# Residue replacements in a minibinder against an Aeribacillus MpsC family protein

The target is the Na-translocating system protein MpsC family protein from Aeribacillus.

Target sequence: MFSQYILEVKDIIAQKLPPTLGDLKQAIMREYNQVNQMIFKVGVIEQKVNIFDNNILILAKHRRIPVLKIIDESDGALSNTVDRILIEKSKALLQKNFGERFGFEIQLILKDYIASKEMSVTLILLDKNVEEYLTG

Starting minibinder sequence: QSSESLRELIQQLIDIIQILLKGMEGPGGFRRILEELRDELENNDLDEEEQEALFRILIQLLRVVAAEVERQERERQ

Predicted complex (target, then binder):
């Protein structure tokens, strides 16, 4: 009796229901966290993903790599250059991973980090509405 | 409020330089130098003066690598 119910639920799931927008948001959050850990070597403390039309807006809180704060004191030009390059590396990795994981065709990524607020803003523009990727 | 040990700051520099080197065109000399410096840090009991010297060398290496990344970016445009 109980085993029969479990098998029936698995069959319903196997009918290839498209991922919901909520499921996609969670997958985007996971992938963003992986990129952030790889590039900035820190975990994301807080994250919010907003999807509207063909836009994905990610607000994320994370610490800056502490040695960059040390460099600020003696060579702010160097620390700023490193910050910019790390952002470019993160954008490239996001584009690669989002394309591979979700099939996204990304038109552009805008990204900036505000050190005084420990906040990053990432805007990802797709070729079509995000909902069109849910039908796969 | 939190203070990082010098060893932690050195590790952070190594990590940053490794990220900058990914995808860089050219000889792998920077990668070999960095790997040797990391091995020195991990396999030897460096005193504070030795760690300070390593930190300064890594800052110089970071400066050189960052400049080379920017140079390569300009050539791709």
């Amino acid at each position: 009796m109980f085993s029969q119910y479990i098998l029936e639920v698995k069959d319903i799931i196997a009918q290839k229901l498209p991922p919901t927008l909520g499921d996609l948001k969670q997958a985007i959050m996971r992938e963003y966290n992986q990129v952030n850990q790889m590039i900035f070597k820190v975990g994301v403390i807080e994250q919010k993903v907003n999807i509207f039309d063909n836009n994905i807006l990610i607000l994320a809180k994370h610490r800056r790599i502490p040695v960059l704060k040390i460099i600020d004191e003696s060579d702010g030009a160097l620390s700023n250059t490193v910050d910019r390059i790390l952002i470019e590396k993160s954008k490239a990795l996001l584009q690669k991973n989002f394309g591979e994981r979700f099939g996204f065709e990304i038109q552009l990524i805008l990204k900036d980090y505000i050190a005084s607020k420990e906040m990053s803003v990432t805007l990802i523009l797709l070729d079509k509405n995000v909902e069109e990727y849910l039908t796969g | 409020q939190s203070s990082e040990s010098l060893r932690e700051l050195i590790q952070q520099l190594i990590d940053i330089i490794q990220i900058l080197l990914k995808g860089m065109e050219g000889p792998g000399g920077f990668r070999r130098i960095l790997e040797e410096l990391r091995d020195e840090l991990e396999n030897n009991d460096l005193d504070e003066e030795e760690q300070e010297a390593l930190f300064r060398i890594l800052i110089q290496l970071l400066r050189v690598v960052a400049a080379e990344v920017e140079r390569q970016e300009r050539e791709r445009q």

All structures and binding effects described here are predicted by computation, and none is measured experimentally.

## Trial 1: I16S, L20I and R63Q

The starting design is the first reference. In its helix 1, I16 lies against target I65 and L68, and L20 against I85 and L86. In helix 3, binder R63 forms a salt bridge with target D75 and touches L78.

Together, I16S, L20I and R63Q are predicted to diminish binding greatly, and they are discarded. The variant cannot be placed reliably on the target, so its contacts are unknown. Losing a hydrophobic side chain at 16 or the charge at 63 could contribute.

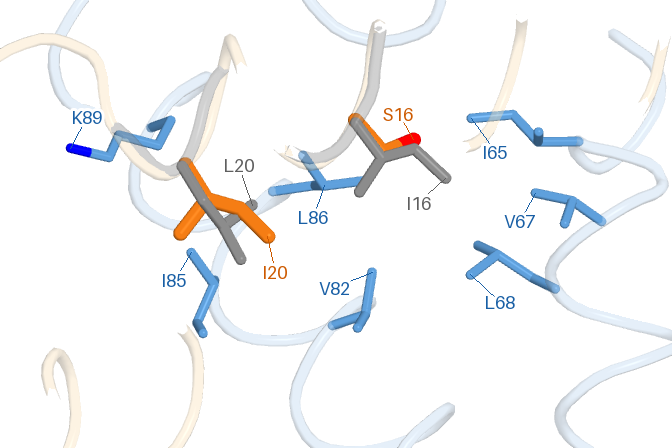
L20I and I16S near target I65, L68, I85 and L86, with old side chains in gray, new ones in orange and target residues in blue. These views use one predicted model apiece and draw its polar contacts as dashes; the text goes by what most predictions agree on, which may be fewer bonds.

## Trial 2: L9Y

L9Y replaces a helix 1 leucine that contacts target V67 and I70. Predicted binding is improved, and the variant becomes the reference. Y9 keeps both contacts and also reaches target P66, suggesting that its broad ring covers more of this hydrophobic patch.

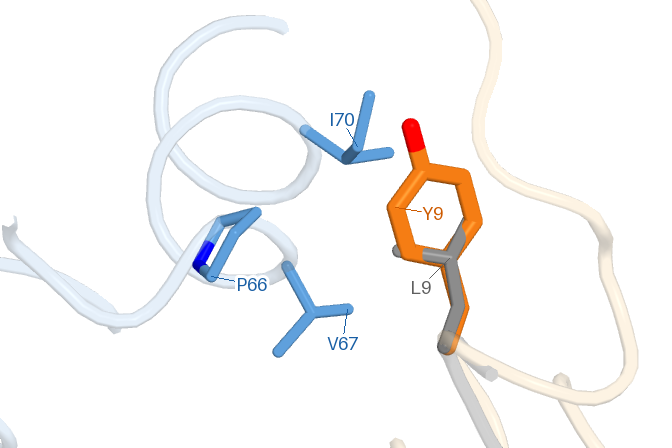
L9Y beside target P66, V67 and I70.

## Trial 3: R63V and E70Q

R63V and E70Q both alter helix 3, where binder R63 pairs with target D75 and touches L78, while binder E70 pairs with target R84 and touches T81. Predicted binding is sharply reduced, so the reference stands.

V63 and Q70 still meet target L78 and T81, respectively, but both salt bridges are gone. Lost charge pairing is the likely cause, although the share of each replacement is unresolved.

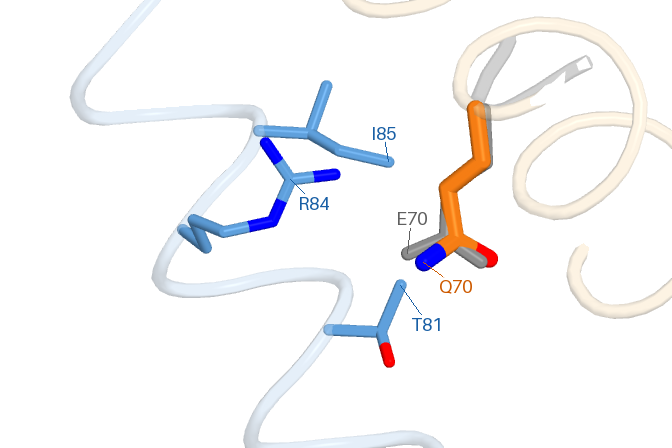
E70Q with target T81, R84 and I85.

## Trial 4: L20F and N44P

L20F changes the helix 1 residue resting on target I85 and L86, and N44P changes a loop residue with no stable target contact. The pair is predicted to boost binding substantially, and both are carried forward.

F20 adds target V82 to the leucine's contacts, while binder I16 gains V82 and loses L68. Fuller hydrophobic packing may be responsible, but proline could also stiffen the loop, and the trial does not separate these effects.

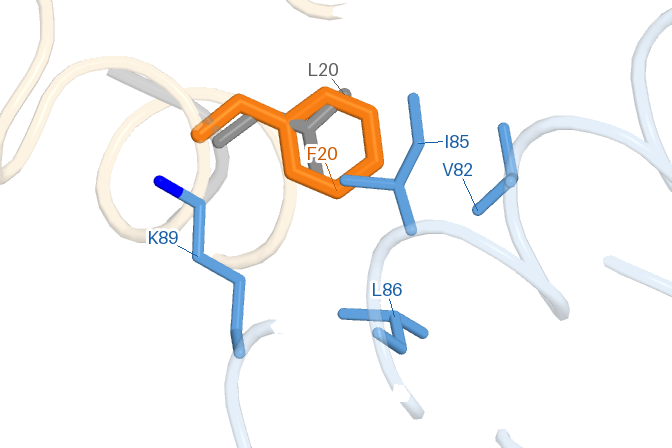
L20F among target V82, I85, L86 and K89.

## Trial 5: F55Y

F55Y adds a hydroxyl to a helix 3 ring that sits against target V67. Predicted binding is essentially unchanged, and F55 stays. Y55 makes the same contact, so the hydroxyl appears to add nothing useful.

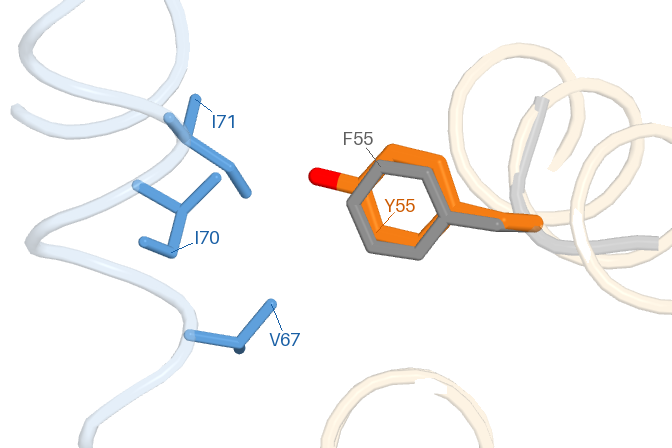
F55Y near target V67, I70 and I71.

## Trial 6: Q1S, M24L and G29E

Q1S lies at the binder's N terminus, M24L in a loop and G29E in helix 2. None of the original residues touches the target consistently. Predicted binding is improved, and all three replacements join the reference.

The new residues also lack lasting target contacts, so contacts do not explain the gain. Glutamate favors a helix more than glycine does and might stabilize the binder, but G29E is not tested alone.

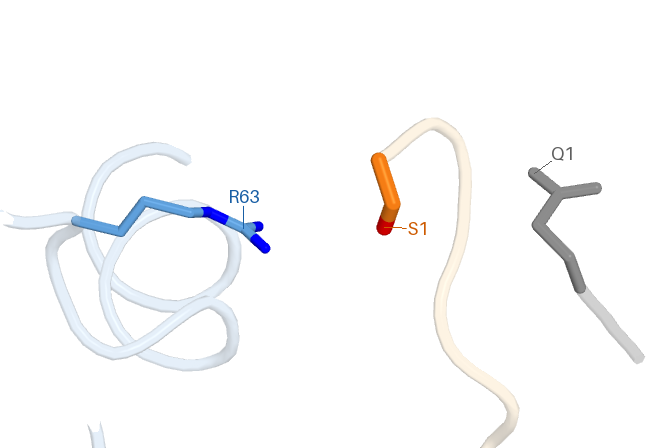
Q1S near target R63, with the old binder superimposed on the new pose.

## Trial 7: E48R

E48R reverses the charge of a helix 3 residue that has no regular partner on the target. The replacement leaves predicted binding about the same and is not adopted. R48 finds no partner either, and binder E4 loses its contact with target P66 at no evident cost.

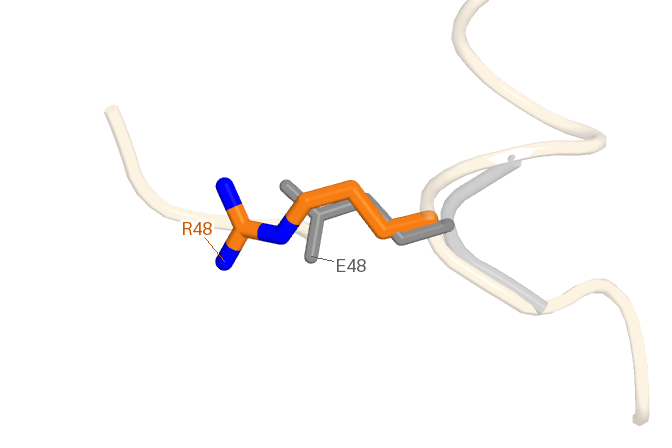
E48R, with no target residue near enough to be shown.

## Trial 8: E4N, A66E and E70D

E4N changes a loop residue touching target P66. In helix 3, A66E replaces an alanine that only grazes target L78, T81 and I85, and E70D shortens the side chain that touches T81 and pairs with R84. The combination is predicted to diminish binding greatly and is rejected.

N4 still touches target P66, and E66 presses on T81. D70 loses the salt bridge and only brushes target T81, R84 and I85. A larger, charged residue at 66 may fit poorly on this mostly hydrophobic surface and disturb position 70, though its effect is not isolated.

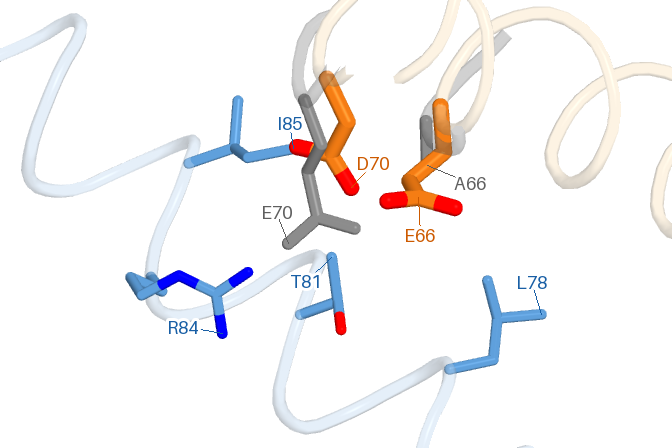
E70D and A66E facing target L78, T81, R84 and I85.

## Trial 9: Q18E and L58A

Q18E in helix 1 and L58A in helix 3 replace residues without persistent target contacts. No appreciable change in binding is predicted, and neither is kept. E18 and A58 likewise stay out of the interface, which probably accounts for the tolerance.

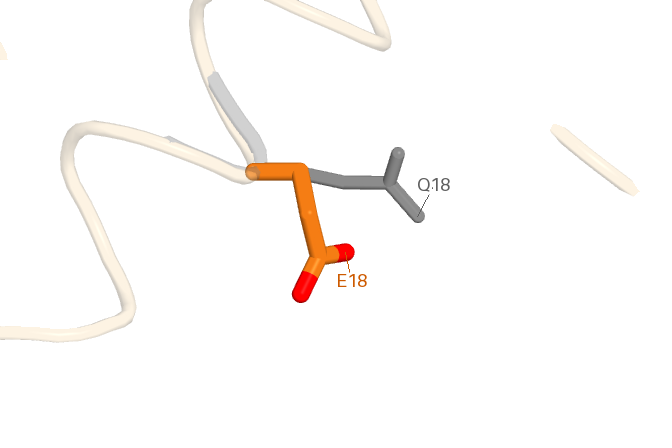
Q18E, with no target residue close enough to draw.

## Trial 10: I19V, E48R and I57Q

I19V trims a helix 1 side chain that contacts target I39, L86 and K89. E48R and I57Q alter helix 3 positions outside the interface. The set is predicted to boost binding, and all three enter the reference.

V19 retains target I39 and K89 but gives up L86, while R48 and Q57 make no stable target contact. These contacts offer no clear explanation. E48R alone is neutral in trial 7, which points to the other replacements or to a combined effect.

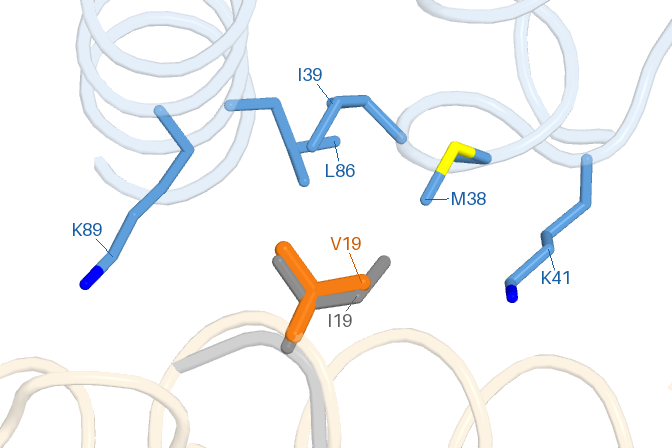
I19V near target M38, I39, K41, L86 and K89.

## Trial 11: F20M and I59V

F20M replaces the helix 1 ring lying on target V82, I85 and L86, and I59V shortens the helix 3 residue touching target I71. Predicted binding holds roughly level, and the reference is retained.

M20 contacts target V82 and I85, while V59 leaves I71 and only skims L78. Binder I16 loses V82, but binder V19 picks up L86. A hydrophobic methionine, helped by its neighbor, may cover the patch adequately.

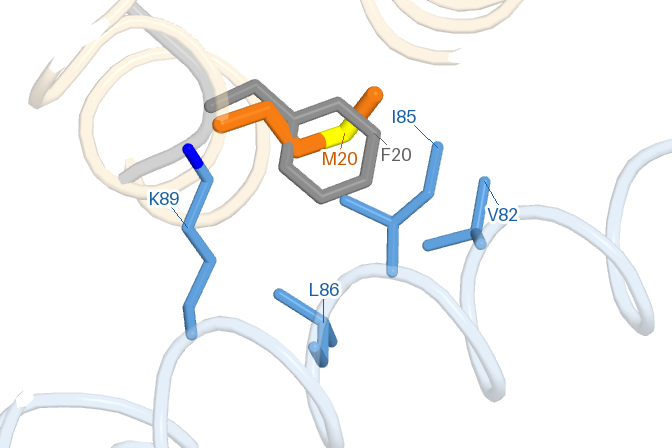
F20M with target V82, I85, L86 and K89.

## Trial 12: F20Y

F20Y adds a hydroxyl to the same ring, which contacts target V82, I85 and L86 in the reference. Predicted binding is greatly reduced, and F20 stays.

Y20 keeps target V82 and I85 but loses L86. M20 has those same contacts without a penalty, so the hydroxyl is the likelier problem: a polar group is costly to bury without a hydrogen-bond partner. Binder V19 also does not take over L86 here.

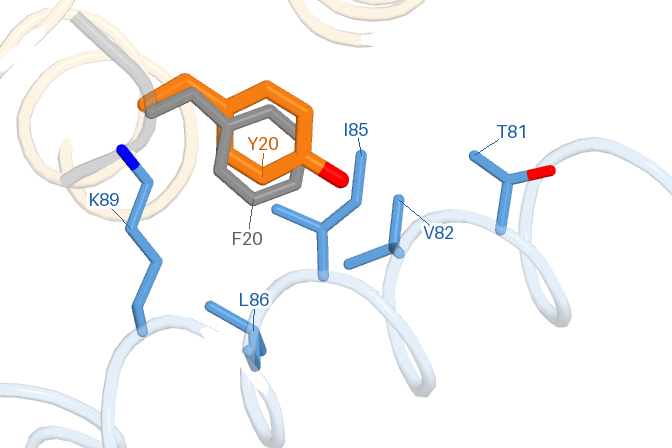
F20Y among target T81, V82, I85, L86 and K89.

## Trial 13: E4A, E8M and F20I

E4A changes the loop residue touching target P66, E8M a helix 1 residue outside the interface, and F20I the ring on target V82, I85 and L86. Predicted binding is about the same, and none is carried forward.

A4 and M8 have no consistent target contact. I20 touches target I85 and makes a backbone hydrogen bond to K89. Binder V19 trades K89 for L86, and binder I16 loses V82. The new interactions may offset the losses, and an aromatic ring at 20 seems dispensable in this combination.

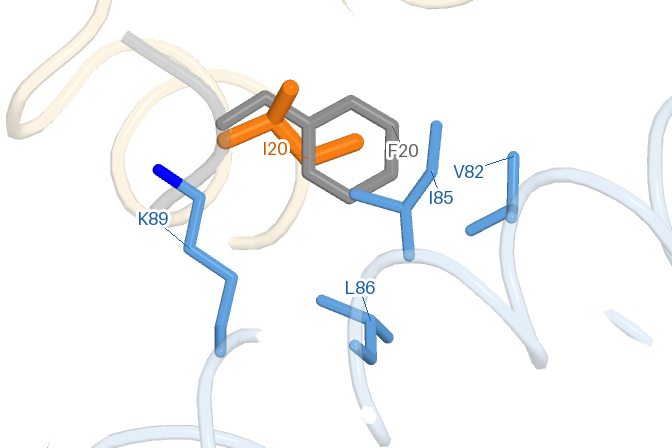
F20I beside target V82, I85, L86 and K89.

## Trial 14: I59V

I59V, now alone, shortens the helix 3 side chain that meets target I71. Predicted binding is effectively unchanged, so I59 remains. V59 loses that contact and only grazes target L78, implying that its reach to I71 contributes little.

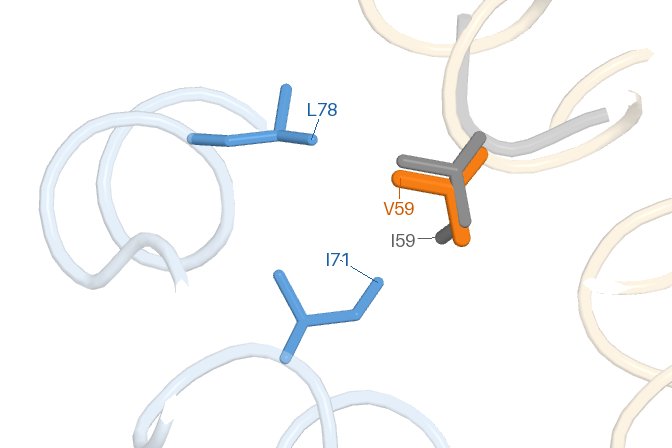
I59V with target I71 and L78.

## Trial 15: R63K

R63K replaces the helix 3 arginine that pairs with target D75 and lies against L78. The variant roughly matches the reference in predicted binding and is not adopted. K63 preserves both interactions, suggesting that a long, positively charged side chain is sufficient here.

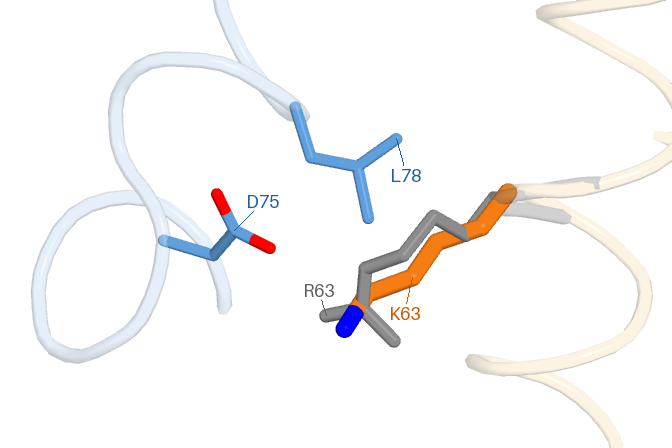
R63K next to target D75 and L78.

## Trial 16: F55Y

F55Y is repeated on the current reference, where F55 in helix 3 still contacts target V67. Predicted binding again shows no real change, and F55 is kept. Y55 touches only V67, with no apparent role for its hydroxyl.

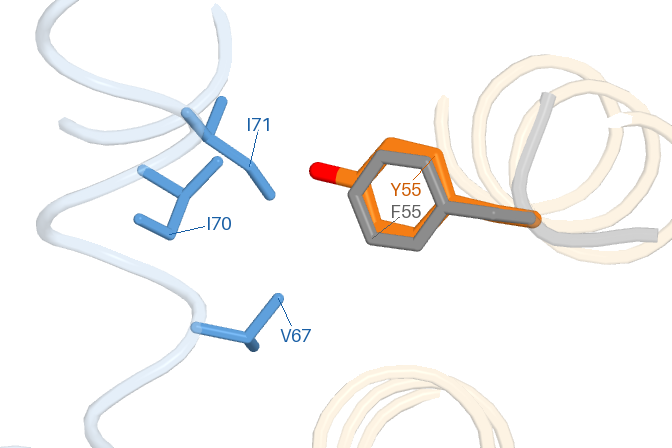
F55Y alongside target V67, I70 and I71.

## Trial 17: F55W

F55W enlarges the helix 3 ring that rests on target V67. Predicted binding is essentially unchanged, and the reference stands. W55 extends across target V67, I70 and I71. The wider contact brings no evident benefit, perhaps because it is too shallow to bury much additional surface.

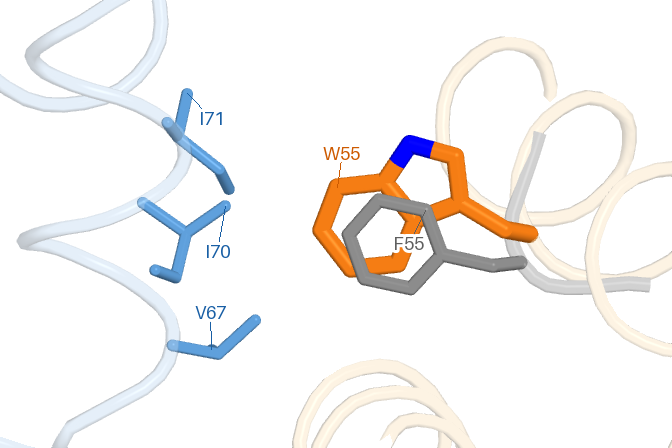
F55W facing target V67, I70 and I71.

## Trial 18: Y9H, Q12Y and L62F

In helix 1, Y9H replaces the ring on target P66, V67 and I70, and Q12Y replaces a glutamine that touches I65, P66 and V67 and hydrogen-bonds to the V67 backbone. In helix 3, L62F replaces a leucine on target L78 and V82. Predicted binding is reduced, and the set is discarded.

H9 keeps the same partners. Y12 adds a contact with target K41 and a hydrogen bond to target R63 but loses the backbone bond. F62 exchanges target L78 for I71, and binder I16 loses V82. The missing backbone bond, the more polar ring at 9 and the altered packing at 62 are all plausible causes.

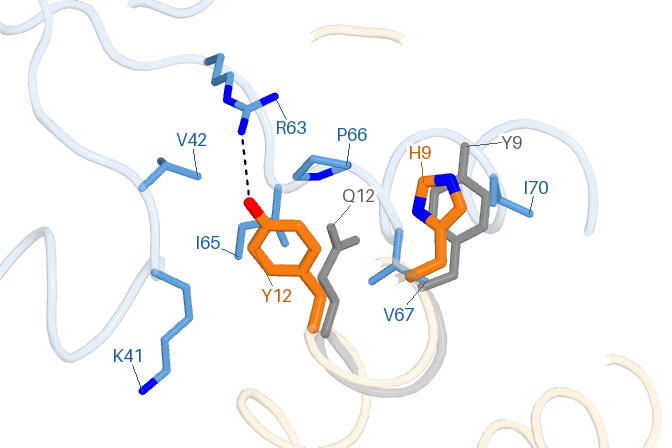
Q12Y and Y9H near target K41, R63, I65, P66, V67 and I70.

## Trial 19: E70D

E70D alone shortens the helix 3 residue that touches target T81 and pairs with R84. Predicted binding is about the same, and E70 is retained.

D70 loses the T81 contact but keeps the salt bridge, which therefore seems the more important interaction. The loss in trial 8 probably arises from A66E or from the combination, since N4 keeps its contact there.

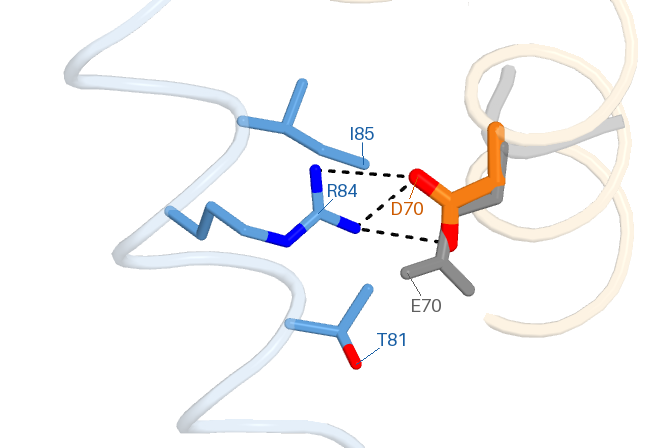
E70D beside target T81, R84 and I85.

## Final design and interface preferences

The best design is the reference established in trial 10. It carries Q1S, L9Y, I19V, L20F, M24L, G29E, N44P, E48R and I57Q. Its predicted binding is greatly improved over the start, and its interface is modelled with confidence.

Final sequence: SSSESLREYIQQLIDIIQVFLKGLEGPGEFRRILEELRDELENPDLDREEQEALFRQLIQLLRVVAAEVERQERERQ

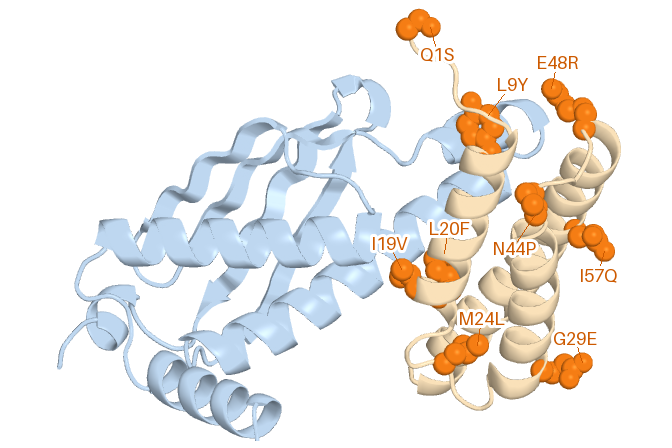
The final complex, with the target in pale blue, the binder in pale orange and side chains that differ from the start as orange spheres.

The predictions favor a binder whose helices 1 and 3 cover two hydrophobic patches. At target I65, P66, V67 and I70, tyrosine is preferred to leucine at binder position 9. Binder Q12, with its hydrogen bond to the target backbone, and hydrophobic I16 appear worth keeping, although each is changed only in combination. Position 55 accepts phenylalanine, tyrosine or tryptophan, and position 59 accepts isoleucine or valine.

At target V82, I85 and L86, the predictions favor a nonpolar residue at binder position 20. The best design uses phenylalanine, and methionine and isoleucine are tolerated alongside other replacements. Binder V19, L62 and V69 supply the surrounding packing. Nearby, the favored charges are arginine or lysine at 63 for target D75, and glutamate or aspartate at 70 for target R84, which also pairs with binder E73.

The predictions argue against tyrosine at 20, against neutralizing 63 and 70 together and, less certainly, against a larger, charged residue at 66.